Changing a nanobody against a Streptomyces STAS domain-containing protein

Target sequence: MLQLIGRRDDLVIAALEGEVDFSTSERVRAAGELLLADCRCLVLDTASLTFIDSSGITALLTLWHRLHQQQGALVLAIPDAALRQRMRYLGLDNILCVTTTLHDALAQAQVLTTAPRPRLLQGEAGPT

Starting nanobody, numbered sequentially along the chain: QVQLQESGGGLVQAGGSLRLSCAASGRYLKYFALGWFRQAPGKEREFVATIAPGDGSTYYTDSVKGRFTISRDNAKNTVYLQMNSLKPDDTAVYYCAAEFALGDPSSRESDYDYWGQGTQVTVSS

Predicted complex (target, then binder):
């Protein structure tokens, strides 16, 4: 299933968890589309993804297409080497941005987010 | 998902002190700014203080600077708000909140994705 982790400006970060197959892929697609309002970049962390089939991949490609239509991007953090190899075998690494770690996915996403966000806070370093 | 639970509210006389705690749990907490907001009766919820993930930089609204201190114990996943020199104007429900922060944390309530249920602080004159 798809779980919101957080949002910042036009960046959305979510976890893709469990099994994503013909019985669950529509729920994943629908949940993902709800997150796309004012979204330039969706980052999916797949660390807790246990299974994905062609139905699940189709759901992800549908979300990528929706983001692409609004000049956005879909980034997948895929720590599982077998799944990364499968993505390469299917040629999907030419369409989807795939990274190994969430940290690297967030770095890619920062390049893609351009919406201004006033940061008017004055911080205090040190003991406070 | 992030779960937040406040504690430590209560009744205190003006000039007194109170320490609020917020127990946090969840995946990816190390990427979250944790902060405090408050809502006085009949007013909008307002930013009080936040502490950044990583370097632990702290940020305060002007009306509490020098009186309130936010701190974070990463081993216990707990954030604290030490409130000193309390004034009747500090009376409010205090909420713990969490934001997935990629840089400097925000003072905007809409940027915080996870919220506690709040704890009442009442400062009597």
């Amino acid at each position: 299933m798809l779980q919101l982790i957080g949002r910042r400006d036009d960046l959305v970060i979510a976890a893709l968890e469990g099994e994503v197959d013909f019985s669950t892929s529509e729920r994943v697609r629908a949940a993902g589309e709800l997150l796309l309002a004012d979204c330039r970049c969706l980052v999916l962390d797949t660390a807790s993804l246990t299974f994905i089939d062609s139905s699940g991949i189709t759901a992800l490609l549908t979300l990528w297409h929706r983001l692409h239509q609004q000049q956005g991007a879909l980034v997948l953090a895929i720590p599982d080497a077998a799944l990364r190899q499968r993505m390469r075998y299917l040629g999907l690494d030419n369409i989807l941005c795939v990274t190994t770690t969430l940290h690297d996915a967030l770095a890619q996403a920062q390049v893609l987010t351009t919406a201004p966000r006033p940061r008017l806070l004055q911080g205090e370093a040190g003991p406070t | 998902q992030v779960q937040l639970q406040e504690s430590g509210g209560g009744l205190v006389q003006a000039g007194g002190s109170l320490r609020l705690s917020c127990a946090a749990s969840g995946r990816y907490l190390k990427y979250f700014a944790l902060g405090w907001f408050r809502q006085a009766p009949g007013k909008e919820r307002e930013f009080v203080a936040t502490i950044a993930p990583g370097d632990g930089s702290t940020y305060y609204t002007d009306s509490v600077k020098g009186r309130f201190t936010i701190s974070r114990d990463n081993a216990k996943n707990t954030v604290y708000l030490q409130m000193n020199s309390l004034k009747p104007d500090d009376t409010a429900v205090y909420y713990c909140a969490a934001e997935f922060a990629l840089g400097d944390p925000s003072s905007r309530e809409s940027d915080y994705d996870y919220w506690g249920q709040g704890t009442q602080v009442t400062v009597s004159s």

All structures and binding effects described here are computed, so however plausible they seem, none has been measured.

1. Q: What happens with Ala52Gly in CDR2, plus Ser107Ile and Asp113Glu in CDR3? A: Predicted affinity falls. In the starting nanobody, Ala52 has no lasting contact, Ser107 rests on target Leu121, and Asp113 lies against target Gly6 while hydrogen-bonding to the backbone of Arg7. The variant cannot be placed reliably, so contacts do not explain the loss. The starting nanobody remains the working design, on which each step builds until a better one replaces it.

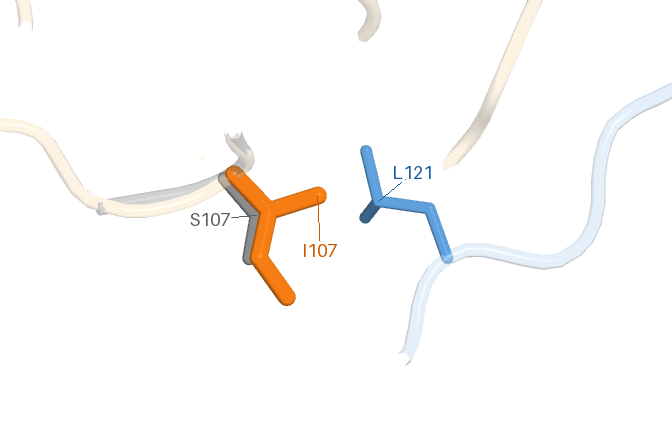
Ser107Ile near target Leu121, overlaid on the earlier pose, with the old side chain gray, the new one orange and the target's residues blue. Throughout, dashed lines are the polar contacts of just the one model drawn; some don't hold up in repeat predictions, and the text doesn't count them.

2. Q: How do Phe100Tyr, Leu102Ile and Asp113Tyr, all in CDR3, fare together? A: The variant is a poorer predicted binder and is set aside. Phe100 sits on a hydrophobic patch formed by target strand residues Ile5 and Ile13 and helix residue Leu106. Binder Leu102 lies against target Leu11, Leu106 and Gln110. A hydroxyl at 100 or altered branching at 102 might fit badly, but the new pose is uncertain and Asp113 changes too.

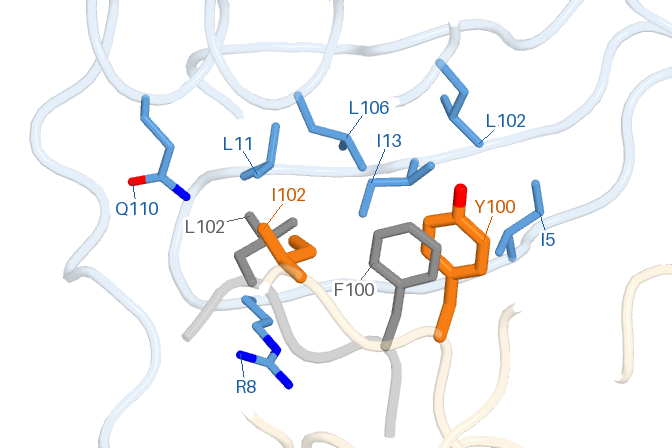
Phe100Tyr and Leu102Ile among target Ile5, Leu11, Ile13, Leu106 and Gln110.

3. Q: What about Arg27Lys in CDR1 with Tyr59Leu in CDR2? A: The pair is predicted to be harmful and is dropped. Arg27 forms a salt bridge with target Glu17 and a hydrogen bond to Ser48, while Tyr59 leans on target Leu121. Lysine keeps the charge but lacks arginine's broad hydrogen-bonding tip. That may matter, though no dependable pose shows it.

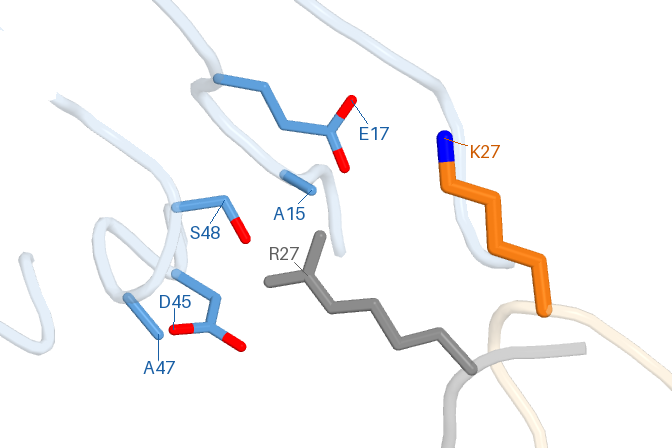
Arg27Lys beside target Glu17, Asp45 and Ser48.

4. Q: What do Gly103Arg and Tyr114Leu do in CDR3? A: They lower predicted affinity, and neither is kept. Gly103 grazes target Arg8, so an arginine here could meet repulsion. Tyr114 packs against target Ile5 and hydrogen-bonds to the backbone of Leu4 and Ile5, bonds that a leucine side chain cannot make. Both explanations are guesses, since the variant's placement is unresolved.

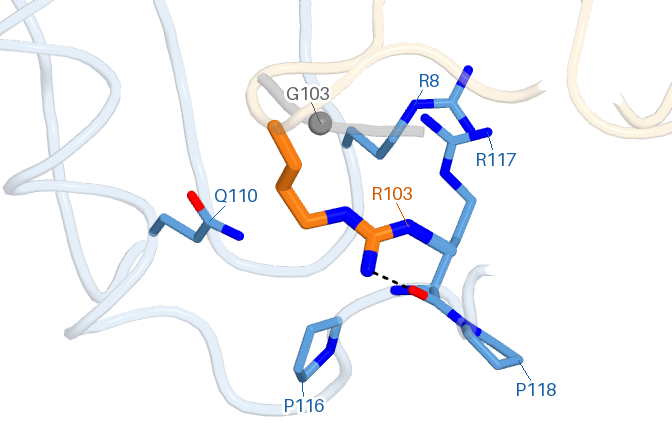
Gly103Arg near target Arg8, Gln110 and Arg117.

5. Q: How does the nanobody respond to Pro105Val and Asp113Gln in CDR3? A: It is a far better predicted binder and becomes the working design. Pro105 only brushes target Arg119 and Leu121, whereas valine packs against Leu121. Gln113 gives up aspartate's contact with target Gly6 but keeps the hydrogen bond to the Arg7 backbone, and binder Tyr31 now also reaches target Leu106. A neutral amide, able to both donate and accept hydrogen bonds, may suit this strand, but the two changes are not tested separately.

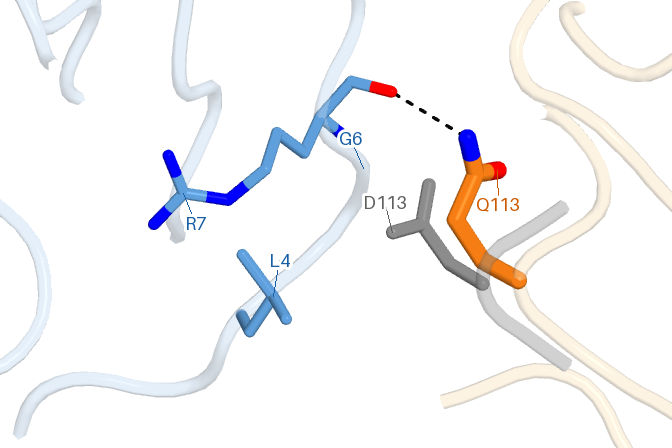
Asp113Gln alongside target Leu4, Gly6 and Arg7.

6. Q: What follows from Tyr31Asp and Phe32Ile in CDR1? A: Predicted affinity drops, so the working design stands. Tyr31 covers target Leu102 and Leu106, but aspartate reaches only Leu102. Ile32 loses phenylalanine's hold on target Ile5. The pose shifts, giving binder Arg108 a salt bridge with target Asp9 while breaking that between binder Glu99 and target Arg119. The aromatic rings probably cover this nonpolar surface better than their smaller replacements.

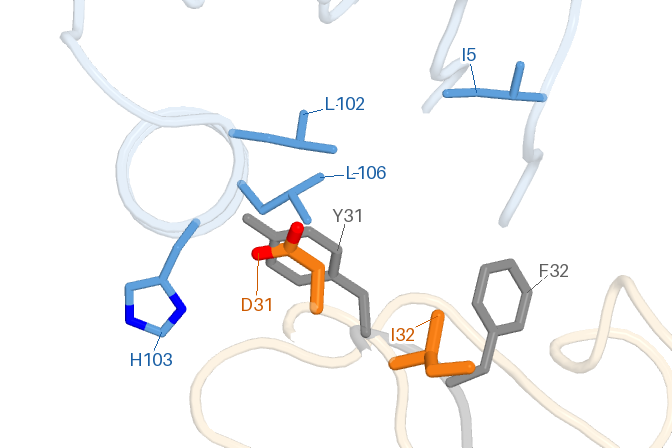
Tyr31Asp and Phe32Ile facing target Ile5, Leu102 and Leu106.

7. Q: What is the effect of Phe100Tyr with Leu102Phe? A: The combination is predicted to be very harmful and is discarded. In the working design, Phe100 contacts target Ile5, Gly6, Ile13 and Leu106. Binder Leu102 packs against target Leu106 and Gln110, with its backbone hydrogen-bonded to Arg8. Both replacements add bulk and might crowd the site, although no convincing pose emerges.

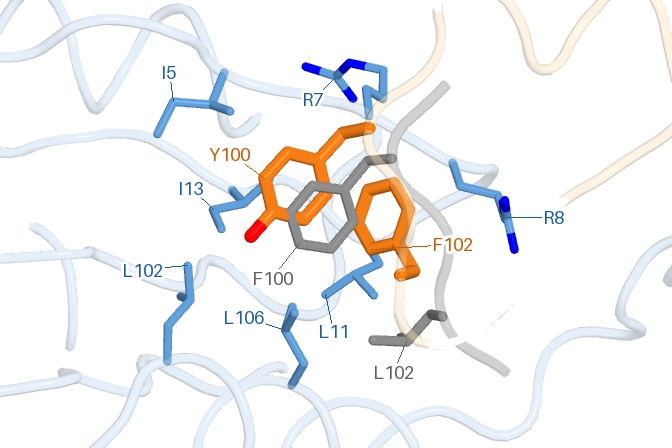
Leu102Phe and Phe100Tyr near target Ile5, Arg8, Ile13 and Leu106.

8. Q: How do Tyr28Asn and Phe32Trp in CDR1 work with Gln113Ile? A: They give a much poorer predicted binder, which is not pursued. Tyr28 packs against target Ile5, Ala15, Asp45 and Leu102 and hydrogen-bonds to Asp45. Asparagine is likely too small to do all this. Tryptophan enlarges the ring next to target Ile5, and the Ile113 side chain cannot hydrogen-bond to Arg7. With the binding position undetermined, any of these could be responsible.

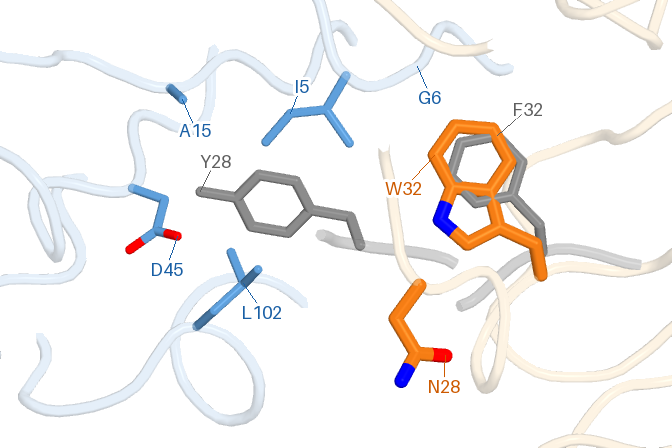
Tyr28Asn and Phe32Trp, overlaid on the earlier pose, near target Ile5, Ala15, Asp45 and Leu102.

9. Q: What comes of Arg27His in CDR1 and Asp104Gly in CDR3? A: Predicted affinity falls sharply, and both are left behind. Histidine is shorter than arginine and mostly neutral, so it is an unlikely salt-bridge partner for target Glu17. Asp104 rests against target Arg119 and hydrogen-bonds to it through the binder's backbone, which glycine could loosen. There is no trustworthy pose to check either idea.

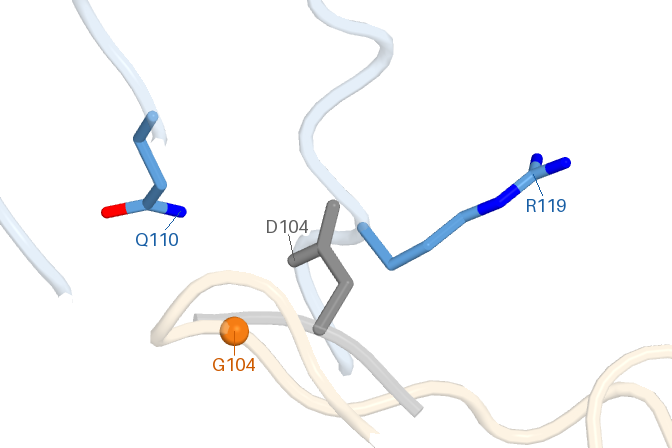
Asp104Gly near target Gln110 and Arg119.

10. Q: What happens when Thr58Lys in CDR2 joins Phe100Val and Asp104Trp? A: The result is a poorer predicted binder, and the working design is unchanged. Residue 58 only skims the target's C-terminal tail before and after. Val100 keeps target Gly6 and gains a backbone hydrogen bond to Arg8, but loses Ile5, Ile13 and Leu106. Trp104 trades target Arg119 for packing against Arg8, Arg117 and Pro118. As the pose moves, binder Tyr28 switches its hydrogen bond from target Asp45 to Glu17, and binder Arg27 releases target Ser48. The new contacts may not make up for uncovering the hydrophobic patch.

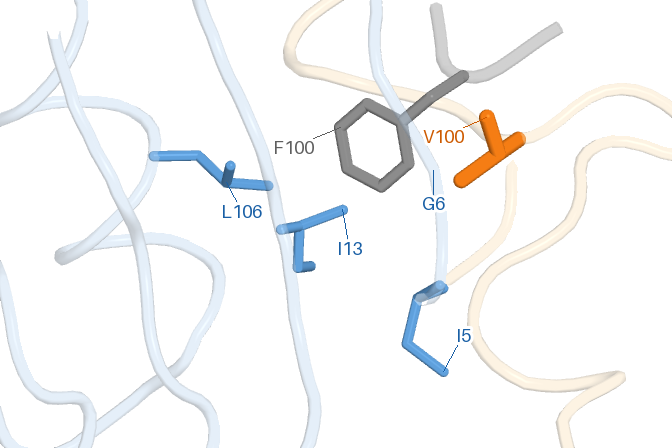
Phe100Val beside target Ile5, Gly6, Ile13 and Leu106.

11. Q: How does CDR3 take Val105Pro and Ser107Pro? A: The two are predicted to be strongly harmful and are not adopted. Val105 packs against target Leu121, and Ser107 lightly touches Leu120 and Leu121. The variant has no clear pose. Proline restricts backbone shape, and since the starting nanobody already accommodates it at 105, suspicion falls more on 107 or on the pairing.

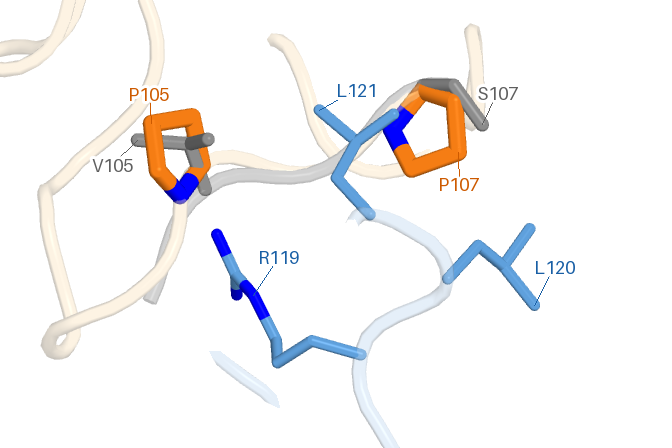
Ser107Pro and Val105Pro, overlaid on the earlier pose, near target Arg119, Leu120 and Leu121.

12. Q: What about Tyr31Arg, Leu102Pro and Gln113Arg together? A: Predicted affinity drops steeply, and the working design stays. Arg31 puts a charge where tyrosine covers the target helix's leucines. Pro102 has no backbone NH, which could disturb the hydrogen bond to target Arg8. Arg113 brings positive charge toward target Arg7. These remain possibilities, because the variant cannot be positioned with confidence.

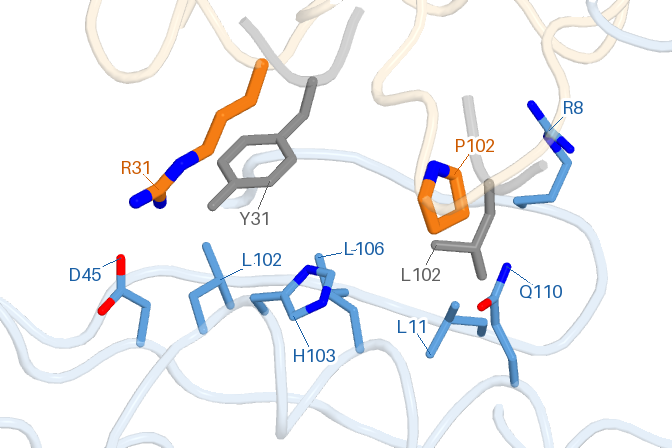
Leu102Pro and Tyr31Arg near target Arg8, Leu102, Leu106 and Gln110.

13. Q: How do Phe100Tyr, Val105Ile and Ser107Thr fare? A: This is a far poorer predicted binder and is not carried forward. The changes at 105 and 107 each add a carbon near target Leu121, and the pose is again uncertain. Tyr100 has now appeared in three losing variants, which suggests that its hydroxyl is unwelcome on the hydrophobic patch, though it is never tested alone.

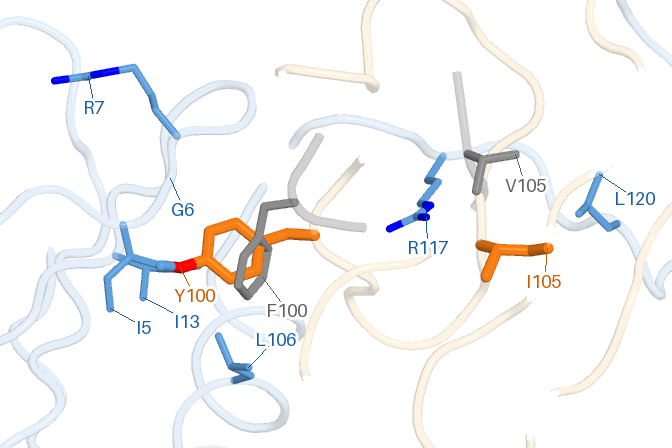
Phe100Tyr and Val105Ile with target Ile5, Ile13, Leu106 and Leu120.

14. Q: What do Val105Ile and Tyr114Phe do? A: They are predicted to be harmful, so neither is retained. Ile105 loses valine's packing against target Leu121 and just grazes Arg119. Without the hydroxyl, Phe114 loses the hydrogen bond to the target Ile5 backbone and makes only faint contact there. Binder Ser107 gains a hydrogen bond to the target Leu121 backbone, apparently too little to compensate.

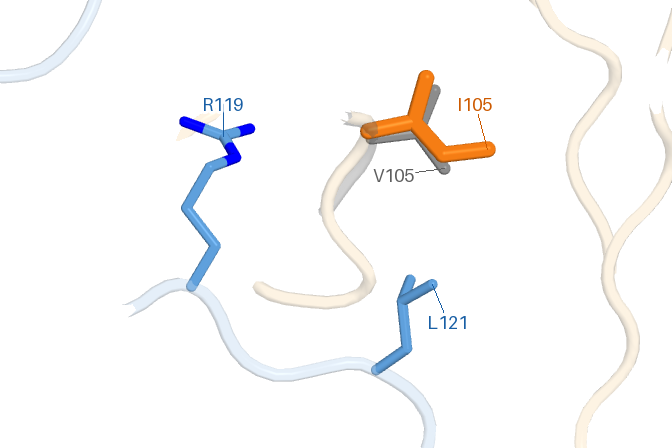
Val105Ile near target Arg119 and Leu121.

15. Q: What is the effect of Leu102Glu with Ser107Arg? A: Predicted affinity declines, and the pair is dropped. Glu102 still meets target Leu106 but loses Gln110 and the backbone hydrogen bond to Arg8. Binder Phe100 also comes away from target Gly6. Arg107 moves from light contact with target Leu120 and Leu121 to packing against Gln122. A carboxylate probably suits the partly nonpolar site at 102 less well than leucine does.

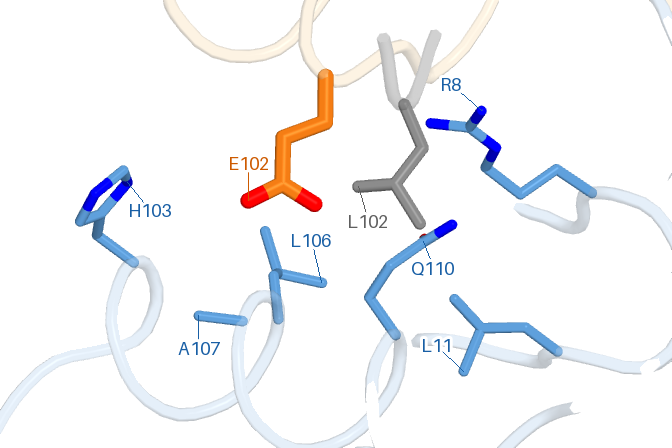
Leu102Glu among target Arg8, Leu11, Leu106 and Gln110.

16. Q: How do Arg108Trp and Tyr114Trp play out in CDR3? A: They make a much poorer predicted binder, leaving the working design in place. Arg108 sits near target Arg117, so removing its charge might relieve repulsion. Trp114, however, lacks the hydroxyl with which tyrosine reaches the target Ile5 backbone, and both new rings are bulky. No reliable pose separates these effects.

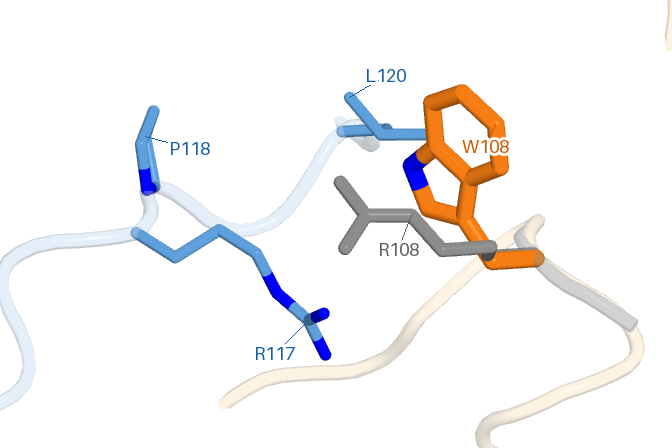
Arg108Trp, overlaid on the earlier pose, near target Arg117, Pro118 and Leu120.

17. Q: What follows from Ser107Pro with Gln113Glu? A: Predicted affinity falls a long way, and both are discarded. Pro107 brushes target Arg119 instead of Leu120 and Leu121. Glu113, though shaped like glutamine, loses the hydrogen bond to the target Arg7 backbone. The pose shifts: binder Tyr28 leaves target Asp45 for Glu17, binder Lys30 pairs with Asp45, and binder Arg27 loses target Ser48. Both the amide at 113 and the backbone freedom at 107 may matter.

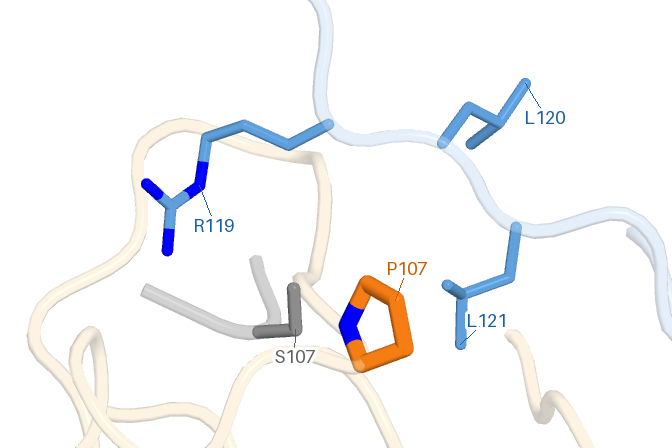
Ser107Pro beside target Arg119, Leu120 and Leu121.

18. Q: What happens with Lys30Met in CDR1, plus Val105Pro and Ser106Arg? A: Predicted affinity rises, and this becomes the working design. Neither lysine nor methionine at 30 holds a steady contact, and Pro105 gives up target Leu121. Ser106 only skims target Arg119 and Leu121, whereas Arg106 packs against target Arg8, despite their like charges, and forms a salt bridge with Asp9 in the adjoining loop. In the shifted pose, binder Tyr59 leaves target Leu121, while binder Glu99 and Asp104 lose contacts with target Arg119. The new salt bridge is a plausible source of the gain, but no variant isolates it.

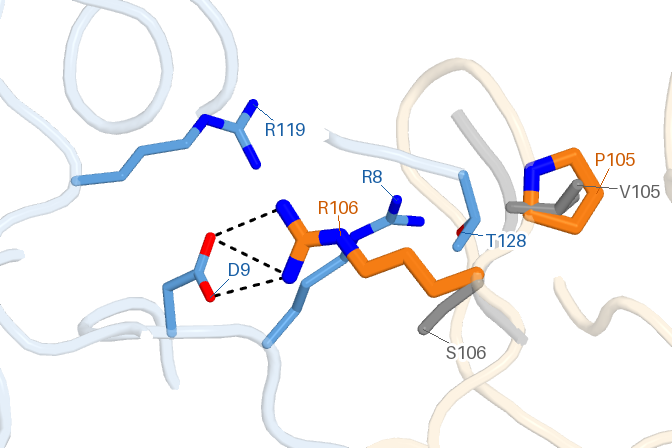
Ser106Arg and Val105Pro near target Arg8, Asp9 and Arg119, with the old binder overlaid on the new pose.

The design from step 18 is the best overall. It differs from the start by Lys30Met, Ser106Arg and Asp113Gln, with position 105 back at proline. It is a far better predicted binder than the starting nanobody, and its modelled interface is moderately confident.

Final sequence: QVQLQESGGGLVQAGGSLRLSCAASGRYLMYFALGWFRQAPGKEREFVATIAPGDGSTYYTDSVKGRFTISRDNAKNTVYLQMNSLKPDDTAVYYCAAEFALGDPRSRESDYQYWGQGTQVTVSS

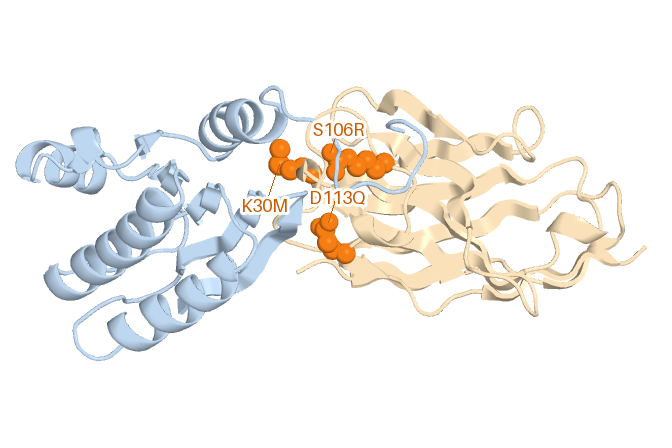
The final complex, with the target pale blue, the binder pale orange and side chains that differ from the start as orange spheres.

What does this target want from a binder? The predictions favor nonpolar cover for its strand residues Ile5, Leu11, Ile13 and Ala15 and its helix residues Leu102 and Leu106. The binder supplies this with aromatic Tyr28, Tyr31, Phe32 and Phe100, together with its own Leu102.

Around that core, the predictions favor well-matched polar groups. On the binder, Arg27 pairs with target Glu17 and Ser48, Glu99 with Arg8, and Arg106 with Asp9. The hydroxyls of binder Tyr28 and Tyr114 reach target Asp45 and the Ile5 backbone, respectively, and the neutral amide of binder Gln113 meets the target Arg7 backbone. Binder positions 102 and 104 hydrogen-bond to target Arg8 through their backbones. Contacts with the target's C-terminal tail seem less important, since predicted affinity rises in step 18 as several are lost.

The predictions argue against tyrosine or valine at binder position 100, charge at 31 or 102, proline at 107, and replacing Arg27, Gln113 or Tyr114. Every step combines changes, so these preferences for individual positions are inferences.